# Tuning a minibinder against a bacterial phosphatase domain

The surface covered by this binder is built mostly of loops. One carries a proline and a leucine among arginines, another presents valine and alanine, and beside them lies a patch with aspartate, cysteine and glutamate. It belongs to a tyrosine-specific protein phosphatase domain-containing protein from a Candidatus Rokubacteria bacterium.

Target sequence: MVTIAHPALPPEGRLICGPRPLRPFREGVAALVELGVSTIACLLDDHEMPAELVAAYETAALEIVRFQIPDCGRPASAGALSAFLDDLLLRLRRRETIYLHCVAGLGRTGTVLACLLKTAGAPGDPVGLVRAIYDARALETEEQQRFARTFVPATRPSSAGGASSGRGDRLGAGS

Starting minibinder, 79 residues: MPEEEPSSIFEFIERAAFEGDLEYALREAVRRLEKVRRGEAPPLTEEDFALLRRIVERASSPEERELAERIRRLMEELQ

Folding the sequences together gives this model.
């Protein structure tokens, strides 16, 4: 497990990336609770997600946010990915500690992390960045690497366009 | 030079096997090896082959031995 440290990420929260918990799930999930995790960002598809793991997450009162990606694959929809990433960034700004995982935490987790860093405004090559700060073997397939490199983040909420400084300053709420 | 920190799927699989989830580890190894054979995952390294040999040696139940034999066949095809 690795806590992701990058200036582009909201400093209020914590993002931790790693593998799926191992059996016995109670102990693996308890370790996440000990680290302060409140939200599971789970990338497993349906056949990879054991019912016992779901029960362990729920018993620990962890919120599960799912975004299913096929193993060794990439997100099917860039728009759905953008919405998921925006939600994760919002949660980080709200001081949540998020555990982002797939099976081993390399391919799919690395792909999503690269896209998340891009969405947060990190410059440069996203594959090289993730490999430097998380895991040197992250983004296992060429398709995953290509997806992360070509992914275009959606527009940022609320501060886009001309509303950023003039929104309420001079609207004259009685001045 | 690879150092000690980068983990592979097979390091995760080996950890699962040794921490009491051997049947799961064997099934995940089969799934990954099938993807490698189809060109859908990166080729195995020498360390991956060594890890797989250690994992298959632990098979004891009939289900585990069937999975281990399937892994051995896939390894031979991929070498």
């Amino acid at each position: 497990m690795v806590t992701i440290a990058h200036p582009a990420l909201p400093p209020e929260g914590r993002l931790i990336c790693g593998p799926r918990p191992l059996r016995p799930f109670r102990e693996g999930v308890a370790a996440l609770v000990e680290l302060g995790v409140s939200t599971i960002a789970c990338l497993l598809d349906d056949h990879e997600m054991p019912a016992e793991l779901v029960a362990a997450y729920e018993t620990a009162a962890l919120e599960i946010v799912r975004f299913q990606i096929p193993d060794c694959g990439r997100p099917a929809s860039a728009g759905a990915l953008s919405a998921f990433l925006d939600d994760l960034l919002l949660r980080l700004r709200r001081r949540e500690t998020i555990y982002l995982h797939c099976v081993a935490g390399l391919g799919r987790t690395g792909t999503v992390l690269a896209c998340l860093l891009k969405t947060a405004g990190a410059p440069g090559d996203p594959v090289g960045l993730v490999r430097a700060i998380y895991d040197a073997r992250a983004l296992e397939t060429e398709e995953q690497q290509r997806f992360a490199r070509t992914f275009v983040p959606a527009t940022r909420p609320s501060s886009a366009g001309g509303a950023s400084s003039g929104r309420g300053d001079r609207l004259g709420a009685g001045s | 030079m690879p150092e000690e920190e980068p983990s592979s799927i097979f390091e995760f699989i080996e950890r699962a096997a040794f921490e009491g989830d051997l049947e799961y580890a064997l099934r995940e190894a089969v799934r990954r090896l099938e993807k490698v054979r189809r060109g859908e995952a990166p080729p195995l390294t020498e360390e991956d082959f060594a890890l797989l040999r250690r994992i298959v040696e632990r098979a004891s139940s009939p289900e585990e031995r069937e999975l281990a034999e399937r892994i051995r066949r896939l390894m031979e095809e991929l070498q």

At the start, Phe12 in the binder's first helix rested against target Pro19, Leu22, Val103 and Ala104. Binder Asp21, in a loop, formed a salt bridge with target Arg23, while Arg32 in the second helix paired with target Asp71 and Glu140.

Each trial was compared with the baseline, the best design up to that point. All structures and outcomes here are computational predictions, judged at the interface rather than measured.

## Trial 1: proline 42 to lysine

Swapping proline 42 to lysine was predicted to be highly deleterious. The proline, in a binder loop, had only grazed target Glu140 and Thr141, yet the variant could not be placed reliably on the target. Such light contacts do not explain the loss, though proline's rigidity may have steadied the loop.

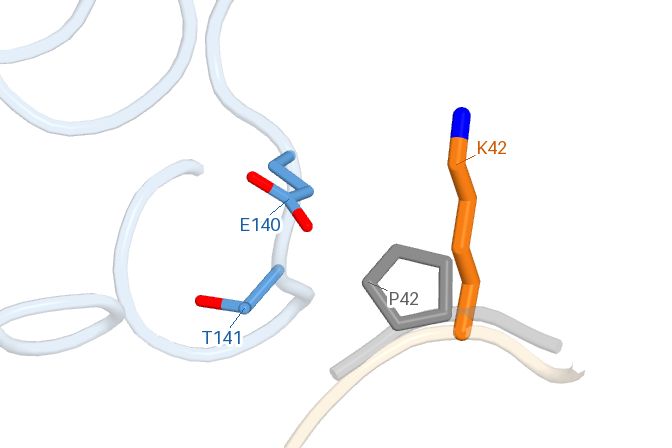
Proline 42 to lysine near target Glu140 and Thr141, with the old side chain gray, the new one orange and target residues blue. The close-ups each come from a single predicted structure, whose polar contacts are dashed; the text follows the consensus of the predictions, so the two can differ.

## Trial 2: glutamate 40 to aspartate

Changing glutamate 40 to aspartate was expected to hurt. In the same loop, the glutamate had brushed target Cys72 and Thr141, whereas aspartate brushed only Cys72. The charge was unchanged, so the shorter reach may have mattered. The starting design remained the baseline.

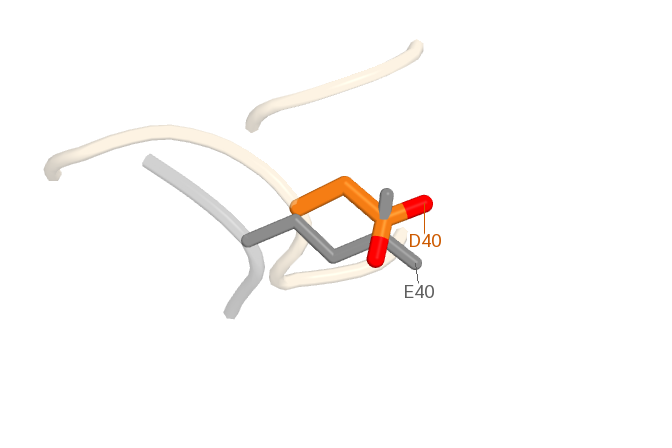
Glutamate 40 to aspartate, with no target residue near enough to draw.

## Trial 3: glutamate 4 to phenylalanine, phenylalanine 12 to tyrosine

With glutamate 4 changed to phenylalanine and phenylalanine 12 to tyrosine, the design was expected to be a much stronger binder. Glu4, in the binder's N-terminal loop, had lacked a lasting partner, but Phe4 settled against target Leu22. Binder Tyr12 kept the old ring's contacts and added hydrogen bonds to target Arg20 and the backbone of Arg20 and Pro21. A tyrosine hydroxyl suits such a spot, where polar atoms border a greasy patch.

Binder Pro6 also gained contact with target Pro19 and Ala104, and binder Ile9 with target Val103. This trial could not divide the credit, and both swaps entered the baseline.

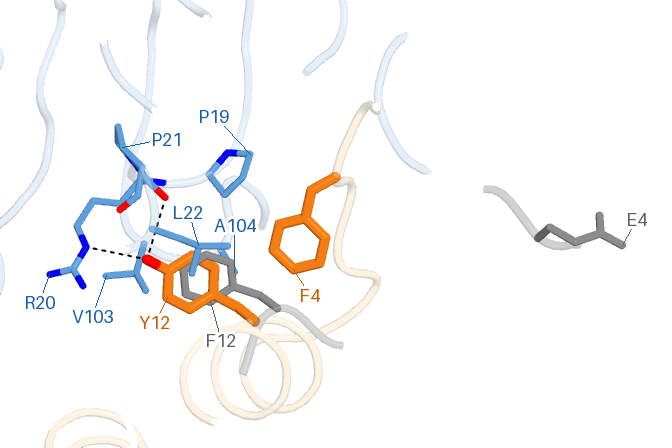
Phenylalanine 12 to tyrosine and glutamate 4 to phenylalanine, with target Pro19, Arg20, Pro21, Leu22, Val103 and Ala104.

## Trial 4: phenylalanine 4 to lysine

Taking phenylalanine 4 to lysine was predicted to be very harmful. The contact with target Leu22 vanished, binder Pro6 left its patch, and Tyr12 lost its bond to the backbone of target Pro21. The hydrophobic ring probably anchored the loop in a way that neither glutamate nor lysine could.

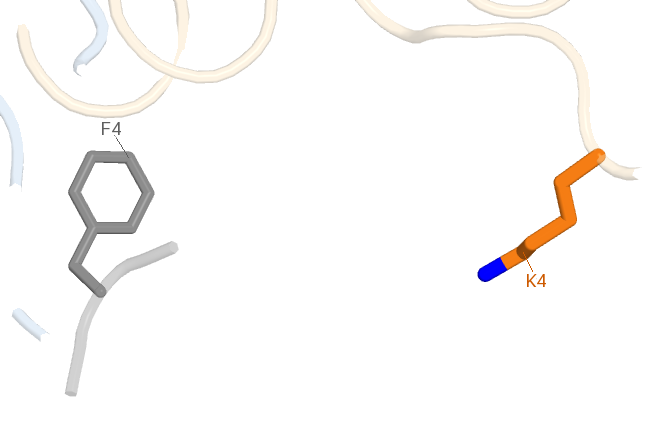
Phenylalanine 4 to lysine, with the old binder overlaid on the new pose and no target residue near enough to draw.

## Trial 5: serine 7 to threonine, serine 8 to proline, glutamate 40 to asparagine

The combination of serine 7 to threonine, serine 8 to proline and glutamate 40 to asparagine was far inferior by the score. Binder Pro8 lay against target Leu106 and Arg137, but Thr7 lost its light contacts and Asn40 only skimmed target Cys72. The binder shifted, gaining salt bridges to target Arg137 and Arg20 while its own Phe4 and Pro6 came loose. The new pairings apparently could not replace that nonpolar packing.

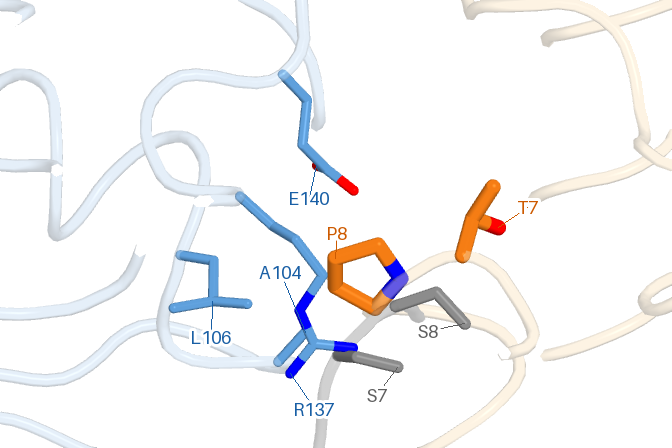
Serine 8 to proline and serine 7 to threonine, with target Ala104, Leu106, Arg137 and Glu140.

## Trial 6: glutamate 40 to phenylalanine

A weaker binder was expected from swapping glutamate 40 to phenylalanine. The ring merely grazed target Cys72 and Thr141, as glutamate had, while packing was lost between binder Lys35 and target Asp71, and between binder Pro42 and target Thr141. Since aspartate also fell short, this position may favor glutamate's length and charge together.

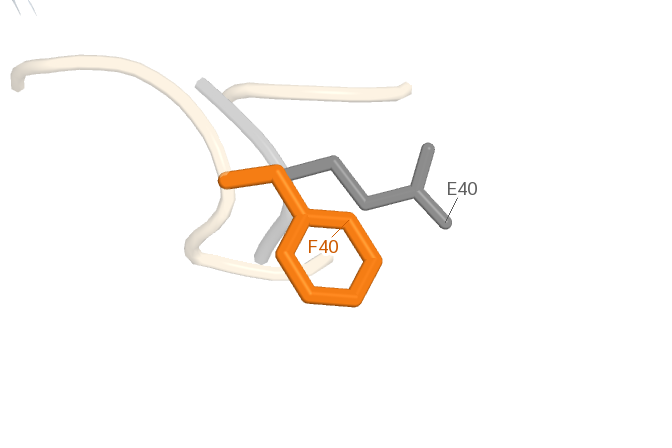
Glutamate 40 to phenylalanine, with no target residue within drawing range.

## Trial 7: glutamate 3 to glycine

The swap of glutamate 3 to glycine was predicted to be neutral. It removed only a faint contact with target Met1, suggesting that this loop side chain contributed little. The baseline kept Glu3.

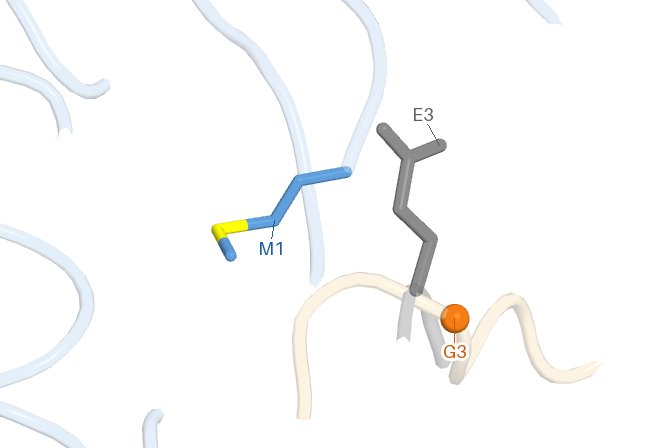
Glutamate 3 to glycine, with target Met1.

## Trial 8: glutamate 3 to aspartate, phenylalanine 4 to glutamine, aspartate 21 to tyrosine

Together, glutamate 3 to aspartate, phenylalanine 4 to glutamine and aspartate 21 to tyrosine were expected to hurt badly. No dependable binding arrangement emerged. The swaps removed both the ring that met target Leu22 and the charge that paired with target Arg23, and either loss could have contributed.

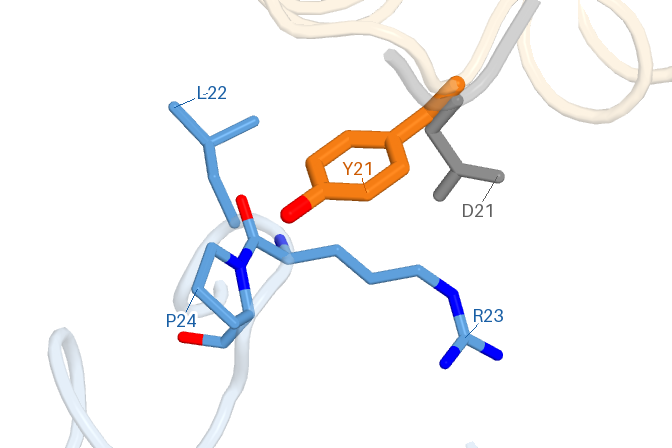
Aspartate 21 to tyrosine, with the variant overlaid on the earlier pose beside target Leu22, Arg23 and Pro24.

## Trial 9: glutamate 5 to arginine

Changing glutamate 5 to arginine was predicted to be beneficial. The glutamate, in the N-terminal loop, had hardly reached target Met1 and Val2. Arginine leaned on Val2, hydrogen-bonded to the backbone of target Tyr134 and formed a salt bridge with target Asp135. Binder Pro2 also gained contact with target Met1 and Ala31. A long side chain without a negative charge plausibly suited this acidic neighborhood, and Arg5 joined the baseline.

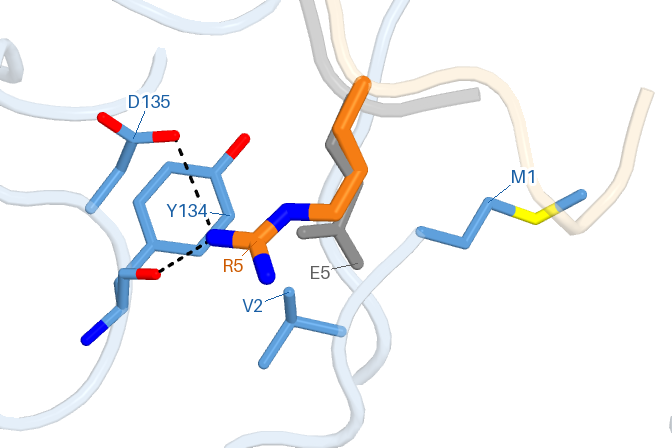
Glutamate 5 to arginine, with target Met1, Val2, Tyr134 and Asp135.

## Trial 10: aspartate 21 to leucine

Swapping aspartate 21 to leucine was expected to give a much weaker binder. Aspartate had nestled against target Arg23 in a salt bridge, but leucine scarcely met it. A new bridge from binder Glu28 to target Arg20 did not compensate, which suggests that this loop position needed its negative charge.

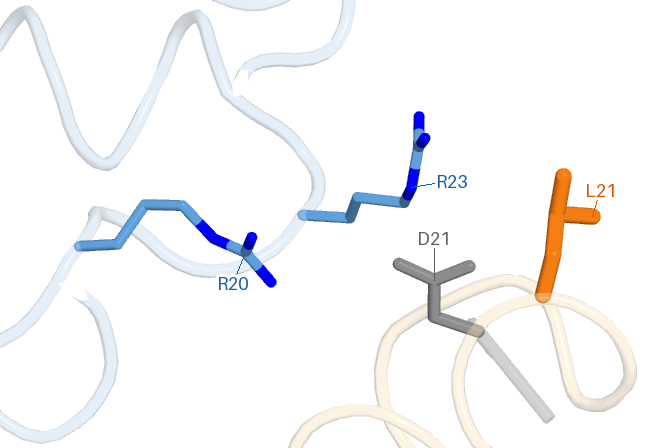
Aspartate 21 to leucine, with target Arg20 and Arg23.

## Trial 11: proline 2 to arginine, proline 6 to lysine, serine 7 to asparagine

Changing proline 2 to arginine, proline 6 to lysine and serine 7 to asparagine was predicted to be strongly deleterious. In the baseline, Pro2 had held target Met1 and Ala31, Pro6 had covered target Pro19 and Ala104, and Ser7 had hydrogen-bonded to target Arg137. Afterward Arg2 had no stable partner, and Lys6 and Asn7 only brushed target Glu140. The binder moved, and its Phe4 and Arg5 lost contacts too, perhaps because the loop was floppier without these prolines.

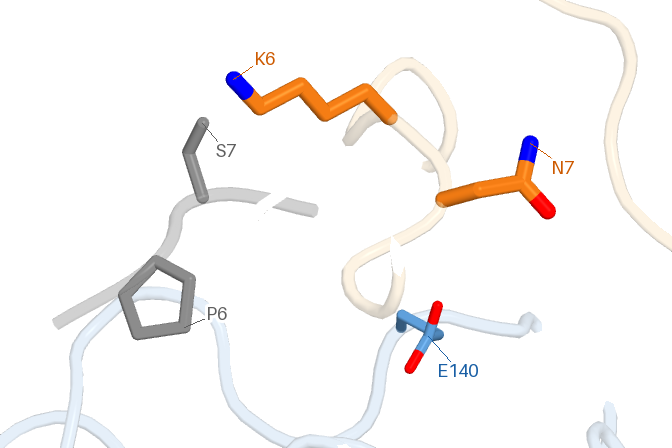
Proline 6 to lysine and serine 7 to asparagine near target Glu140, with the old binder overlaid on the new pose.

## Trial 12: proline 6 to alanine, serine 7 to threonine

By the score, the design with proline 6 changed to alanine and serine 7 to threonine was far inferior. Ala6 bonded through its backbone to target Arg137 but gave up the packing against target Pro19 and Ala104, and Thr7 lost serine's hydrogen bonds to Arg137. Binder Phe4 also left target Leu22, and Arg5 lost its bridge to target Asp135. The loop seemed to bind as a unit, sensitive even to modest swaps.

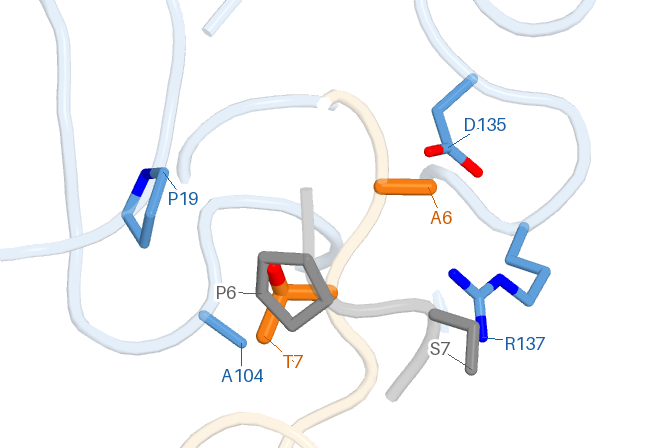
Proline 6 to alanine and serine 7 to threonine near target Pro19, Ala104, Asp135 and Arg137, with the old binder overlaid on the new pose.

## Trial 13: phenylalanine 4 to valine, tyrosine 12 to phenylalanine, arginine 32 to histidine

Phenylalanine 4 to valine, tyrosine 12 to phenylalanine and arginine 32 to histidine were jointly predicted to be very harmful. The variant had no trustworthy placement. Gone were the ring against target Leu22, the hydroxyl beside target Arg20 and Pro21, and the arginine bridging target Asp71 and Glu140, so no single swap could take the blame.

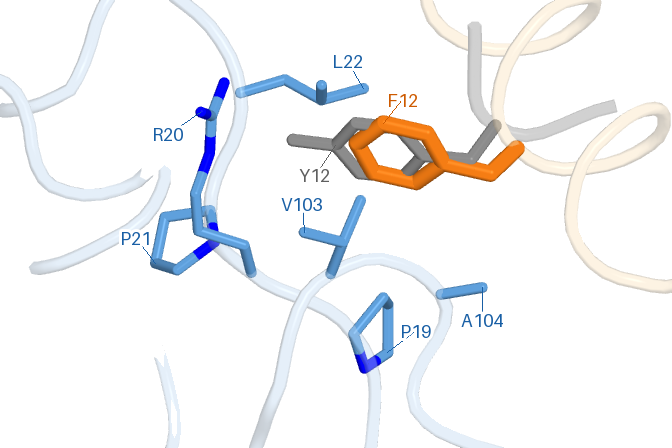
Tyrosine 12 to phenylalanine, with target Pro19, Arg20, Pro21, Leu22, Val103 and Ala104.

## Trial 14: arginine 15 to lysine, glutamate 19 to aspartate, lysine 35 to arginine

The helix swaps arginine 15 to lysine, glutamate 19 to aspartate and lysine 35 to arginine were expected to hurt. Lys15 still met target Leu22, Asp19 stayed peripheral, and Arg35 even added a salt bridge and a backbone hydrogen bond with target Asp71. Elsewhere, binder Pro2 left target Ala31 and binder Pro42 left target Thr141, but the contacts do not clearly explain the decline.

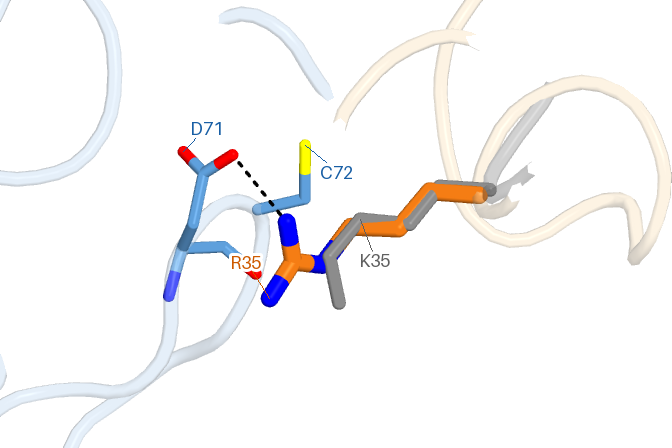
Lysine 35 to arginine, with target Asp71 and Cys72.

## Trial 15: arginine 5 to methionine

Taking arginine 5 to methionine was predicted to be harmless. Methionine traded the salt bridge and hydrogen bond for packing against target Gly105, Leu106, Tyr134 and Asp135. A positive charge therefore seemed dispensable if a long, neutral side chain filled the space. With no clear gain, Arg5 stayed.

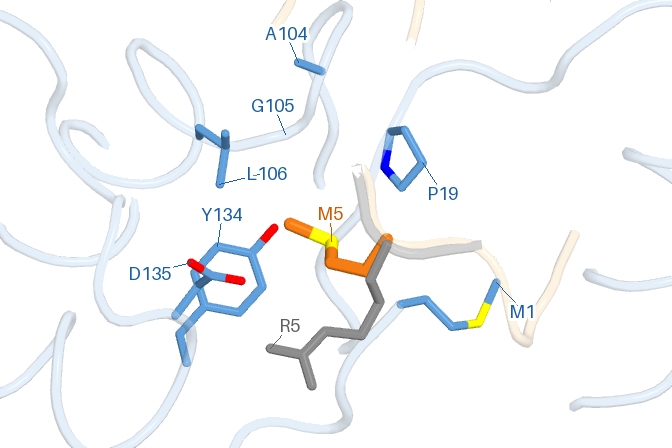
Arginine 5 to methionine, with target residues including Gly105, Leu106, Tyr134 and Asp135.

## Trial 16: arginine 32 to phenylalanine

A far weaker binder was expected after swapping arginine 32 to phenylalanine. Arginine had rested on target Cys72 while bridging Asp71 and Glu140, and without it the binder's position became uncertain. An uncharged ring cannot form those salt bridges, which likely explains the result.

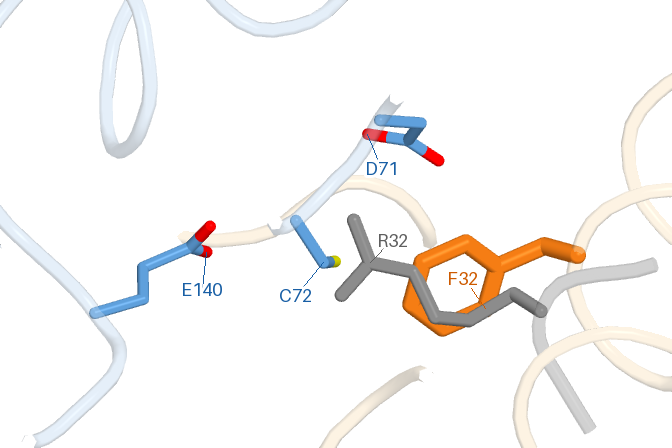
Arginine 32 to phenylalanine, with target Asp71, Cys72 and Glu140.

## Trial 17: isoleucine 13 to leucine, aspartate 21 to glutamate, tyrosine 24 to phenylalanine

Combining isoleucine 13 to leucine, aspartate 21 to glutamate and tyrosine 24 to phenylalanine was predicted to be helpful. Position 13, in the first helix, had no persistent target contact either way. The longer Glu21 formed its salt bridge with target Arg20 while lying against Arg23 and Phe25. In the second helix, Phe24 kept contact with target Arg20 and added Glu48, and binder Glu28 and Arg31 gained hydrogen bonds to target His47. All three swaps were carried forward, their separate contributions unknown.

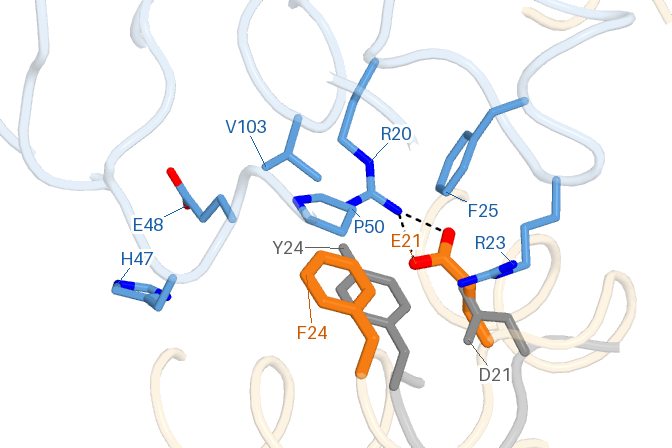
Aspartate 21 to glutamate and tyrosine 24 to phenylalanine, with target residues including Arg20, Arg23, Phe25, His47 and Glu48.

## The resulting design

The best design came from trial 17 and was expected to be a much stronger binder than the start. Its new residues were Phe4, Arg5, Tyr12, Leu13, Glu21 and Phe24.

Final sequence: MPEFRPSSIFEYLERAAFEGELEFALREAVRRLEKVRRGEAPPLTEEDFALLRRIVERASSPEERELAERIRRLMEELQ

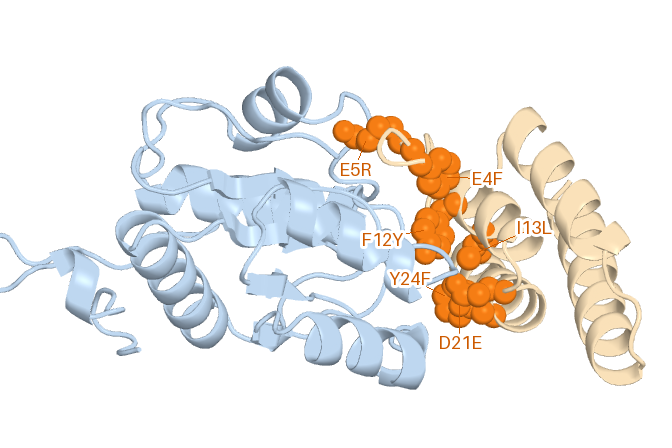
The final complex, with the target pale blue, the binder pale orange and side chains that differ from the start as orange spheres.

## What this target wants

The predictions favored nonpolar cover for target Pro19, Leu22, Val103 and Ala104, supplied by binder Phe4, Pro6, Ile9 and Tyr12, with the tyrosine also bonding to the target's backbone. Around that core they favored complementary charges: an acidic side chain at binder position 21 facing target Arg20 and Arg23, and arginine at position 32 facing target Asp71 and Glu140. Binder position 5 did well with a long side chain, either arginine or methionine, and position 3 tolerated glycine.

They argued against a charge at binder position 4, hydrophobic replacements at 21 or 32, and reworking the stretch around Pro6 and Ser7. Binder Glu40 and Pro42 were also best left alone, despite their modest contacts. Extra salt bridges did not rescue designs whose N-terminal loop had lost its nonpolar grip.